Changing a minibinder against a bacterial cupin

The target is a bacterial cupin type-2 domain-containing protein.

Target sequence: MSVPDSFEPHLRGKTLAPPGSDLVLAEWEADGSPDGSLVYQAPLHRHGDDEAWYVLEGTLAVRIGDEEVEVPAGGAAIVPGGLAHTFWNPRAEPARYLLVMGAKTNALINAIHAAADQSPEAMRLLFERHDAELLE

Starting binder sequence: SPPEEVEVKIWFEKEKAEKEAKDVIKQIRKQGIEIVKAELDKKKGLLTLIVLAPEGQEVFVVIDNIAYFYLIRRDGDKLVSQFIGRPG

This is the structural model for those sequences.
């Protein structure tokens, strides 16, 4: 592992995942819903790794187990491993956030992106292979 | 780059596929994306579209209140669609 693998001066829209790291950082954006409809950024799911959001701009809503919180810019939320979760943008304006996740969860995301068969059955198996579970 | 015909594959739960595929087609047209051909395989729950889109086009659909994205990217001498996660 070299210093360029561990360092990203401009993280927006990117993922920083050095080989061998348990932590992965990504800076992503969630568009708002102009008509107010609820649009989840991910299916409801759980996995063993912790996952966290730090909100840079706008607002995110996060479901953590049976609870929901709205996280404004400058705020954060952590989902401990094992709890069901999803998130969405509850506002019309965009939200920008830092996502902190585990290496196993990042590997699942990469596997989803590489999969040729993305049927619901195939996705459930892919989640299981990565110690995760789709819940809806 | 100029628009080309690109195949986009979208998967559904089989029981919901007929209703949800119709809704997805409407959503894609609202994005200003021309659909050249659409075929639904109800046994697989698979909608196969041919769309006219340039490289870099994102196709956004909402299925059962969940956002899905497909990126149109170059693969050799043709454009393909790639299901992507939510980059933010």
């Amino acid at each position: 592992m070299s210093v360029p693998d561990s360092f990203e001066p401009h993280l927006r829209g990117k993922t920083l995942a050095p080989p061998g790291s348990d932590l992965v950082l990504a800076e992503w954006e969630a568009d708002g819903s102009p008509d107010g409809s609820l649009v989840y950024q991910a299916p409801l799911h759980r996995h063993g790794d912790d996952e966290a959001w730090y909100v840079l701009e706008g607002t995110l809503a996060v479901r953590i187990g049976d609870e929901e919180v709205e996280v404004p810019a400058g705020g954060a939320a952590i989902v401990p491993g094992g709890l069901a979760h999803t998130f969405w943008n509850p506002r019309a304006e965009p939200a920008r956030y830092l996502l902190v996740m585990g290496a196993k969860t990042n590997a699942l995301i990469n596997a989803i992106h590489a999969a040729a068969d993305q049927s619901p059955e195939a996705m459930r198996l892919l989640f299981e292979r990565h110690d995760a579970e789709l819940l809806e | 780059s100029p628009p080309e015909e690109v195949e986009v594959k979208i998967w559904f739960e089989k029981e919901k596929a007929e209703k949800e595929a119709k809704d997805v087609i409407k959503q894609i047209r609202k994005q200003g994306i021309e659909i050249v051909k659409a075929e639904l395989d109800k046994k697989k729950g698979l909608l196969t579209l041919i769309v006219l889109a340039p490289e870099g086009q994102e196709v956004f659909v909402v299925i059962d209140n969940i956002a899905y994205f497909y990126l149109i990217r170059r693969d050799g001498d043709k454009l393909v669609s790639q299901f992507i996660g939510r980059p933010g």

All structures and effects on binding are computed by a model, not measured.

Q: What happens when the starting binder takes F12V, V62S and N65W together?

A: Predicted affinity is far lower, so the start remains the working design. Before the changes, binder F12 grazes target P120, binder V62 rests on target V39, and binder N65 hydrogen-bonds to the target backbone at L38 and Y40. The mutant cannot be placed reliably on the target, and no single change can be blamed.

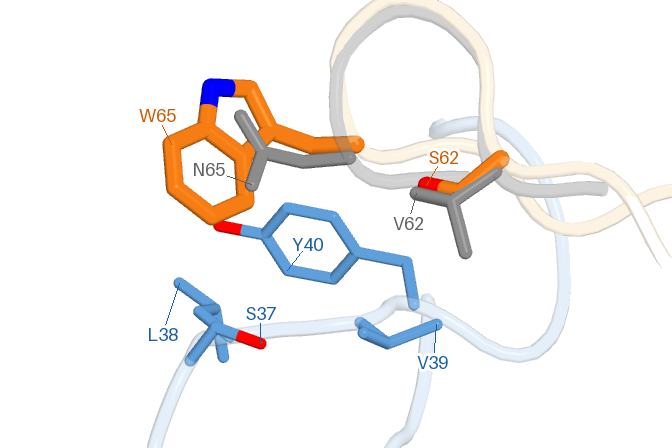
N65W and V62S are overlaid on the earlier pose near target L38, V39 and Y40, with old side chains gray, new ones orange and target residues blue. The close-ups each come from a single predicted structure, whose polar contacts are dashed; the discussion ignores those that don't recur across predictions.

Q: How does a mutant with K19E, V62Y and P87Y fare?

A: It is far inferior by the score, with no dependable bound position. In the working design, helical K19 makes no lasting target contact, and loop residue P87 skims target W28 and E29. Tyrosine may be too bulky where binder V62 meets target V39, but this combination cannot isolate that effect.

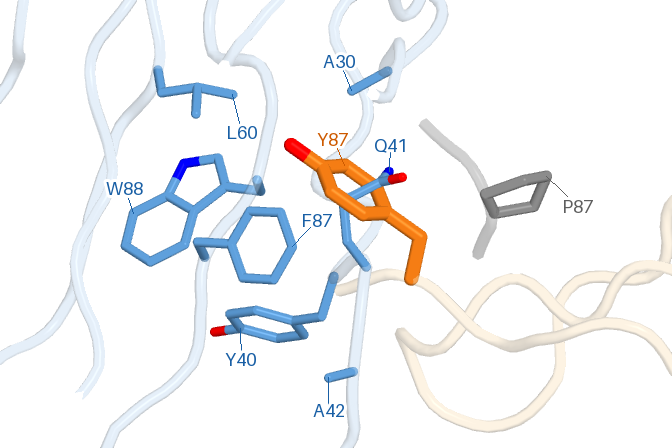
P87Y is overlaid on the earlier pose near target Y40, Q41 and F87.

Q: What does I66Y do on its own?

A: It is predicted to diminish binding greatly. I66, on the binder's fifth strand, lies against target Y40 and P43, whose rings suit a compact hydrophobic neighbor. Tyrosine's shape or hydroxyl may fit less well here, though the mutant's placement is too uncertain to tell.

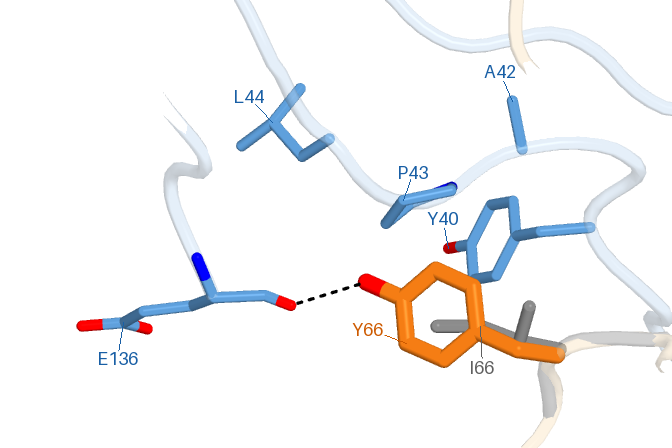
I66Y is shown with target Y40, A42 and P43.

Q: What is the effect of F60S, on the binder's fourth strand?

A: Predicted binding is sharply reduced, and no convincing complex emerges. Binder F60 has no stable contact with the target, so the contacts do not explain the loss.

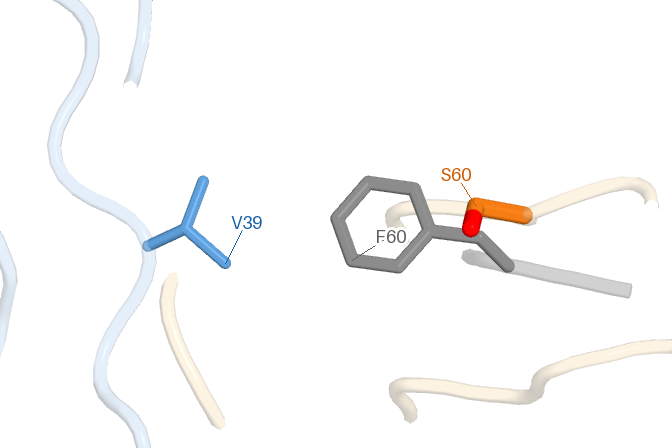
F60S is shown with target V39.

Q: How does A67L compare with the working design?

A: The change is computed to be strongly unfavorable. Binder A67 pairs with target Y40 through a hydrogen bond between their backbones, which leucine could also make. The larger side chain may disturb the pairing in this particular design, but there is no trustworthy pose to check.

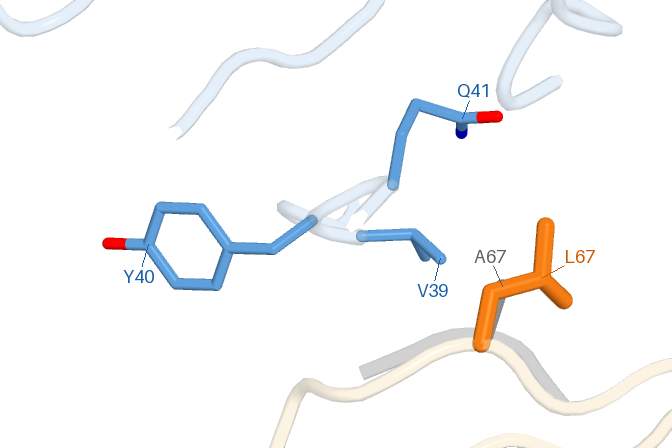
A67L is overlaid on the earlier pose near target V39, Y40 and Q41.

Q: What follows from reversing a charge with E13K?

A: Predicted affinity is much lower, and the binding position becomes uncertain. Binder E13, in a loop, touches target P120 and forms a salt bridge with target R124. Lysine probably replaces that attraction with repulsion.

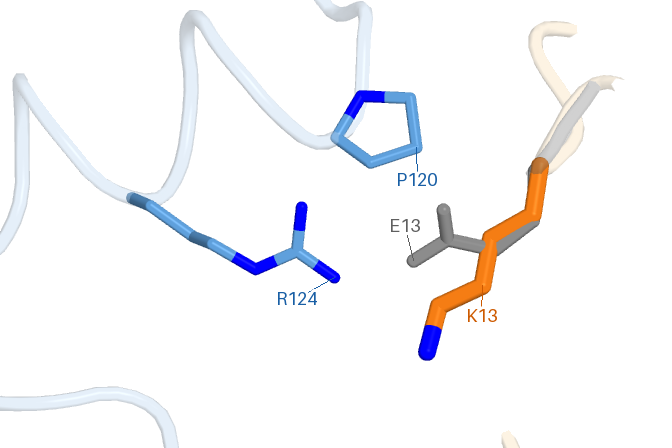
E13K is overlaid on the earlier pose near target P120 and R124.

Q: How does P87Y behave alone?

A: This mutant is far inferior by the score and has no settled pose. Binder P87 only brushes target W28 and E29, too little to explain so large a drop. Proline restricts backbone motion, so it may help by holding the binder's tail in shape.

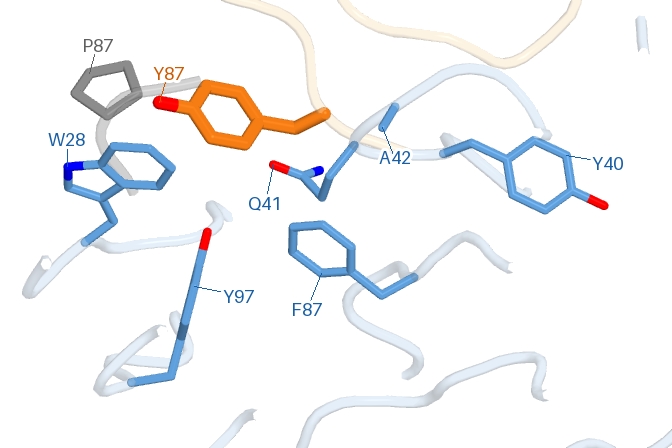
P87Y is overlaid on the earlier pose near target W28, Q41 and Y97.

Q: What about N65K, in the loop before the binder's fifth strand?

A: Predicted binding is greatly reduced. Binder N65 leans on target Y40, pairs with its backbone, and also hydrogen-bonds to the backbone of target L38. A long, charged lysine is unlikely to reproduce the short amide's geometry, which would also fit the earlier loss involving tryptophan. Neither mutant gives a reliable complex to confirm this.

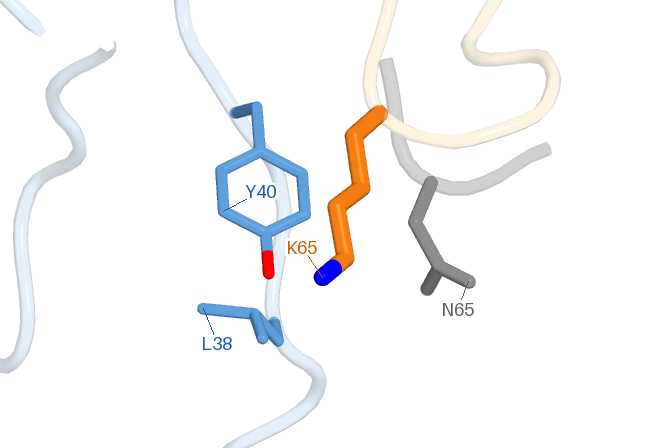
N65K is overlaid on the earlier pose near target L38 and Y40.

Q: What results from combining A67M, F83D and P87A?

A: The combination is computed to be highly unfavorable and leaves the pose unresolved. F83, on the binder's sixth strand, sits against target I112 and Q118, and burying a charged aspartate beside isoleucine is probably costly. Binder A67 and P87 are also replaced, so any of the changes could contribute.

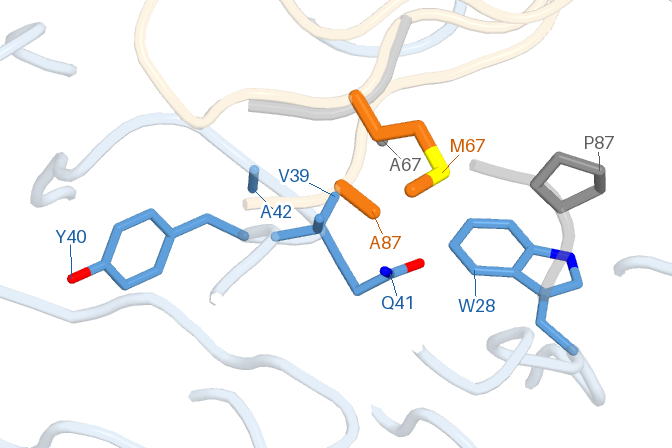
P87A and A67M are overlaid on the earlier pose near target W28, Y40 and Q41.

Q: How does P87I fare?

A: Predicted affinity is far lower, with no secure placement. Isoleucine is nonpolar and might be expected to preserve the light contact with target W28. Its loss, alongside that of tyrosine, suggests that proline's shape matters more than its hydrophobicity.

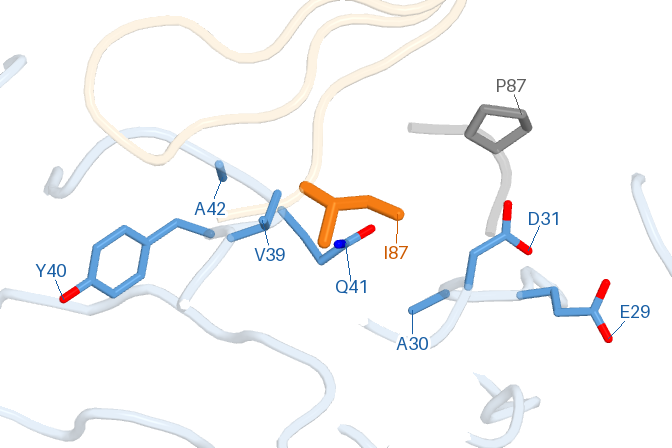
P87I is overlaid on the earlier pose near target E29, Y40 and Q41.

Q: What do W11I, F83Q and G88F do together?

A: They are predicted to diminish binding severely, and the start is still the working design. Its W11, on the first strand, covers target Q118 and S119, while its F83 meets target I112 and Q118. Losing both aromatic rings plausibly weakens this patch. However, the mutant has no clear pose, and it also adds bulk at binder G88, which previously makes no lasting contact.

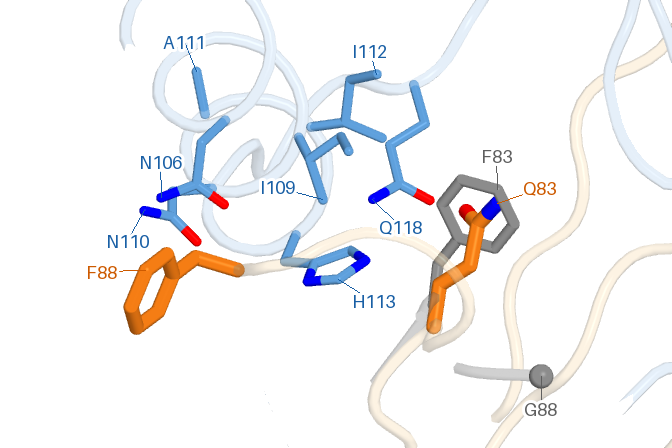
G88F and F83Q are overlaid on the earlier pose near target I109, I112 and Q118.

Q: What is the effect of R86P, in the binder's tail?

A: Predicted binding is improved, and this mutant becomes the working design. The arginine only grazes target W28, E29, Q41 and Y97, whereas proline settles against target Q41. Exchanging a long, flexible, charged side chain for a rigid ring may steady the tail.

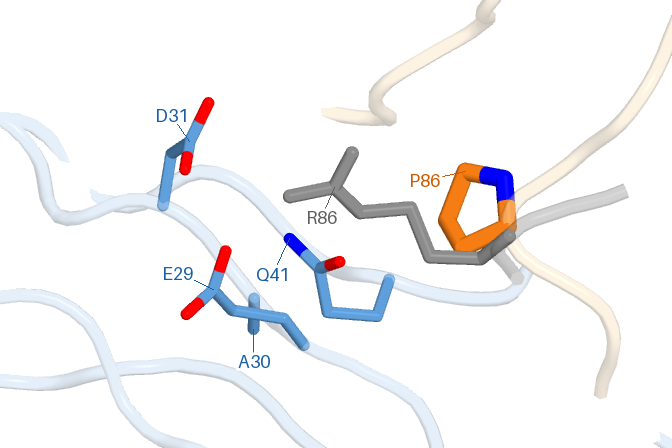
R86P is shown with target E29, D31 and Q41.

Q: With R86P in place, how do F60K, F69K and G88V fare?

A: Predicted affinity is higher, and all three enter the working design. Binder K60 forms a salt bridge with target D31, and binder K69 brushes target E29, where neither phenylalanine has a persistent contact. At the binder's end, V88 rests on target I109, replacing glycine's scattered, faint contacts.

Charge pairing and hydrophobic packing are both plausible contributors, though neither is isolated. Lysine at binder position 60 offers a positive charge that the earlier serine lacks.

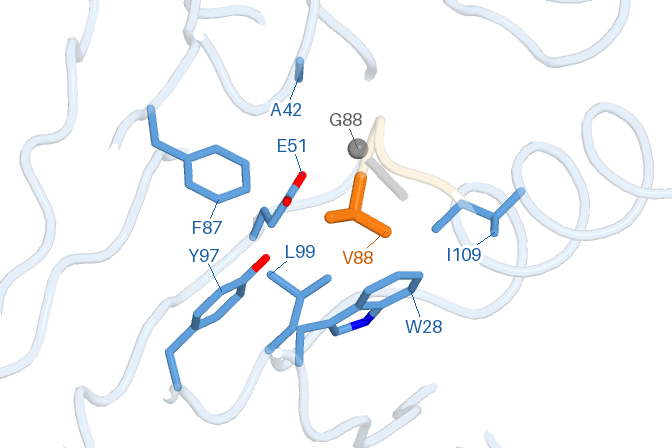
G88V is shown with target W28, F87, L99 and I109.

Q: What happens with I66L?

A: Predicted binding is essentially unchanged, so the working design keeps I66. The isoleucine now contacts target P43, while leucine also reaches target Y40 and A42. These similar hydrophobic residues seem to serve equally well, despite the wider contact.

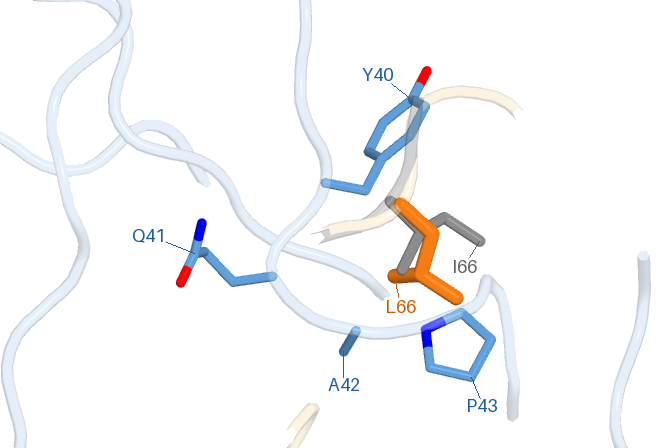
I66L is shown with target Y40, A42 and P43.

Q: What does A67L do in the current working design?

A: It is computed to be roughly neutral and is not kept. Leucine preserves the backbone bond to target Y40 and touches target D31, which also gains a salt bridge to binder K69. Since the same change is strongly unfavorable in the start, its effect depends on context. Perhaps a better-anchored binder can accommodate it.

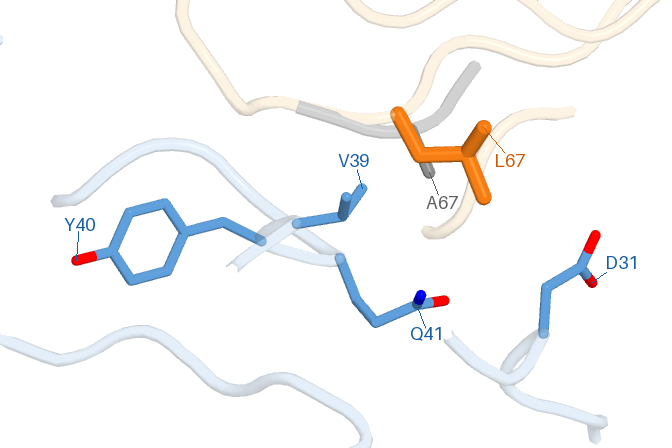
A67L is shown with target D31, V39 and Y40.

Q: How does a mutant with I66W, G85F and V88N compare?

A: It is about level by the score, and the working design stands. Binder W66 extends beyond target P43 to Y40, A42 and E136. Binder F85 lies against target A42, P43, I109 and I112, and its backbone hydrogen-bonds to target H113, which the glycine only skims. Binder N88 meets target W28 instead of I109.

The pose shifts, moving binder P86 from target Q41 to W28, bringing binder P87 against target Q41, and separating binder F83 from target H113. Gains and losses may cancel.

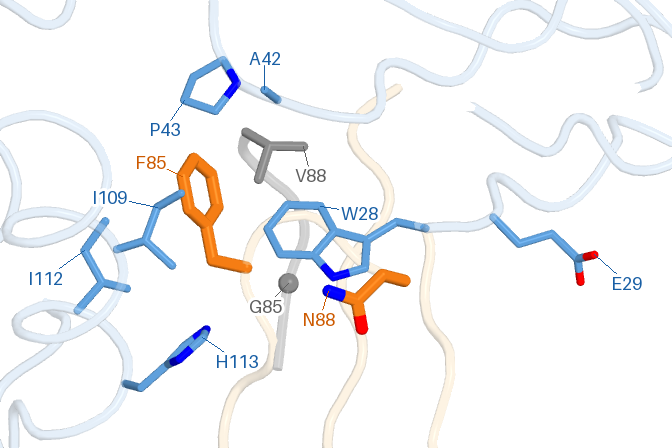
V88N and G85F are shown near target W28, P43, I109 and I112, with the old binder overlaid on the new pose.

Q: What about I84L, on the binder's sixth strand?

A: Predicted affinity is about the same, so the change is not carried forward. Isoleucine lightly touches target W28 and H113, while leucine's backbone hydrogen-bonds to that histidine. Binder P86 gains contact with target P43, but binder F83 loses target H113, which suggests an even trade.

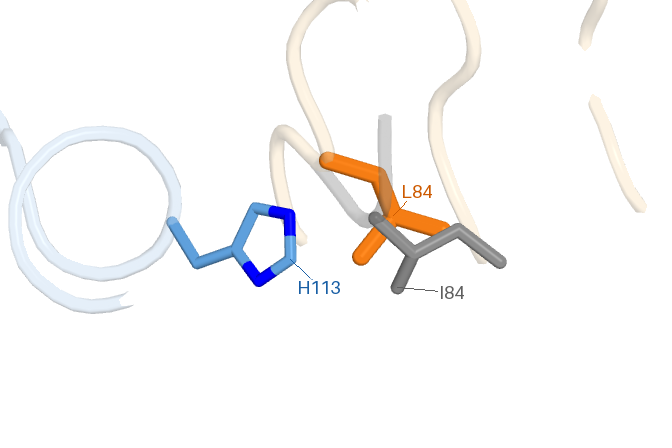
I84L is shown with target H113.

Q: What is the effect of F83M?

A: It is predicted to boost binding and joins the working design. Methionine keeps phenylalanine's contacts with target I112, H113 and Q118. Binder Q82 gains a hydrogen bond to the backbone of target H113, and binder P86 bonds to that histidine through its own backbone while leaving target Q41. Methionine is flexible and, unlike the aspartate and glutamine tried earlier, nonpolar, so it may preserve packing while letting its neighbors adjust.

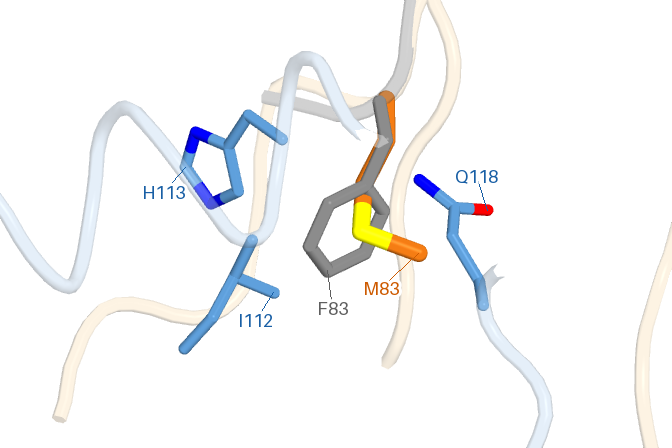
F83M is shown with target I112, H113 and Q118.

The best design overall carries F60K, F69K, F83M, R86P and G88V. Its predicted affinity is far higher than that of the start, and its interface is modelled with confidence.

Final binder sequence: SPPEEVEVKIWFEKEKAEKEAKDVIKQIRKQGIEIVKAELDKKKGLLTLIVLAPEGQEVKVVIDNIAYKYLIRRDGDKLVSQMIGPPV

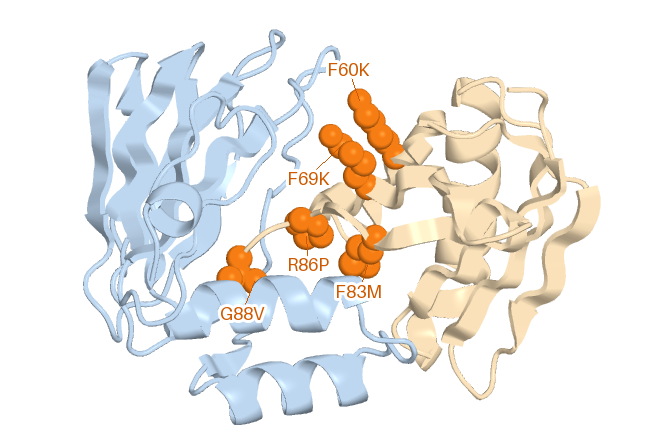
The final complex is shown with the target pale blue, the binder pale orange, and side chains that differ from the start as orange spheres.

Against this target, the predictions favor backbone pairing of binder N65 and A67 with target Y40, flanked by hydrophobic side chains: binder V62 on target V39, and isoleucine or leucine at binder position 66 on target P43. They favor binder W11 across target D117 to S119, and methionine at binder position 83 beside target I112 and H113. The preferred binder tail is stiff and nonpolar, with prolines at 86 and 87, the latter against target W28 and F87, and a terminal valine among target H45, L108, I109 and F127. Charges are complementary in the best design, pairing binder K60 with target D31 and binder K14 with target E121, while binder E13 stays against target P120.

The predictions disfavor lysine at binder positions 13 and 65, serine at 60, tyrosine at 66, replacement of the proline at 87 and, less certainly, polar residues at 83. All these warnings come from the starting design, and A67L shows that a penalty there can fade in another context.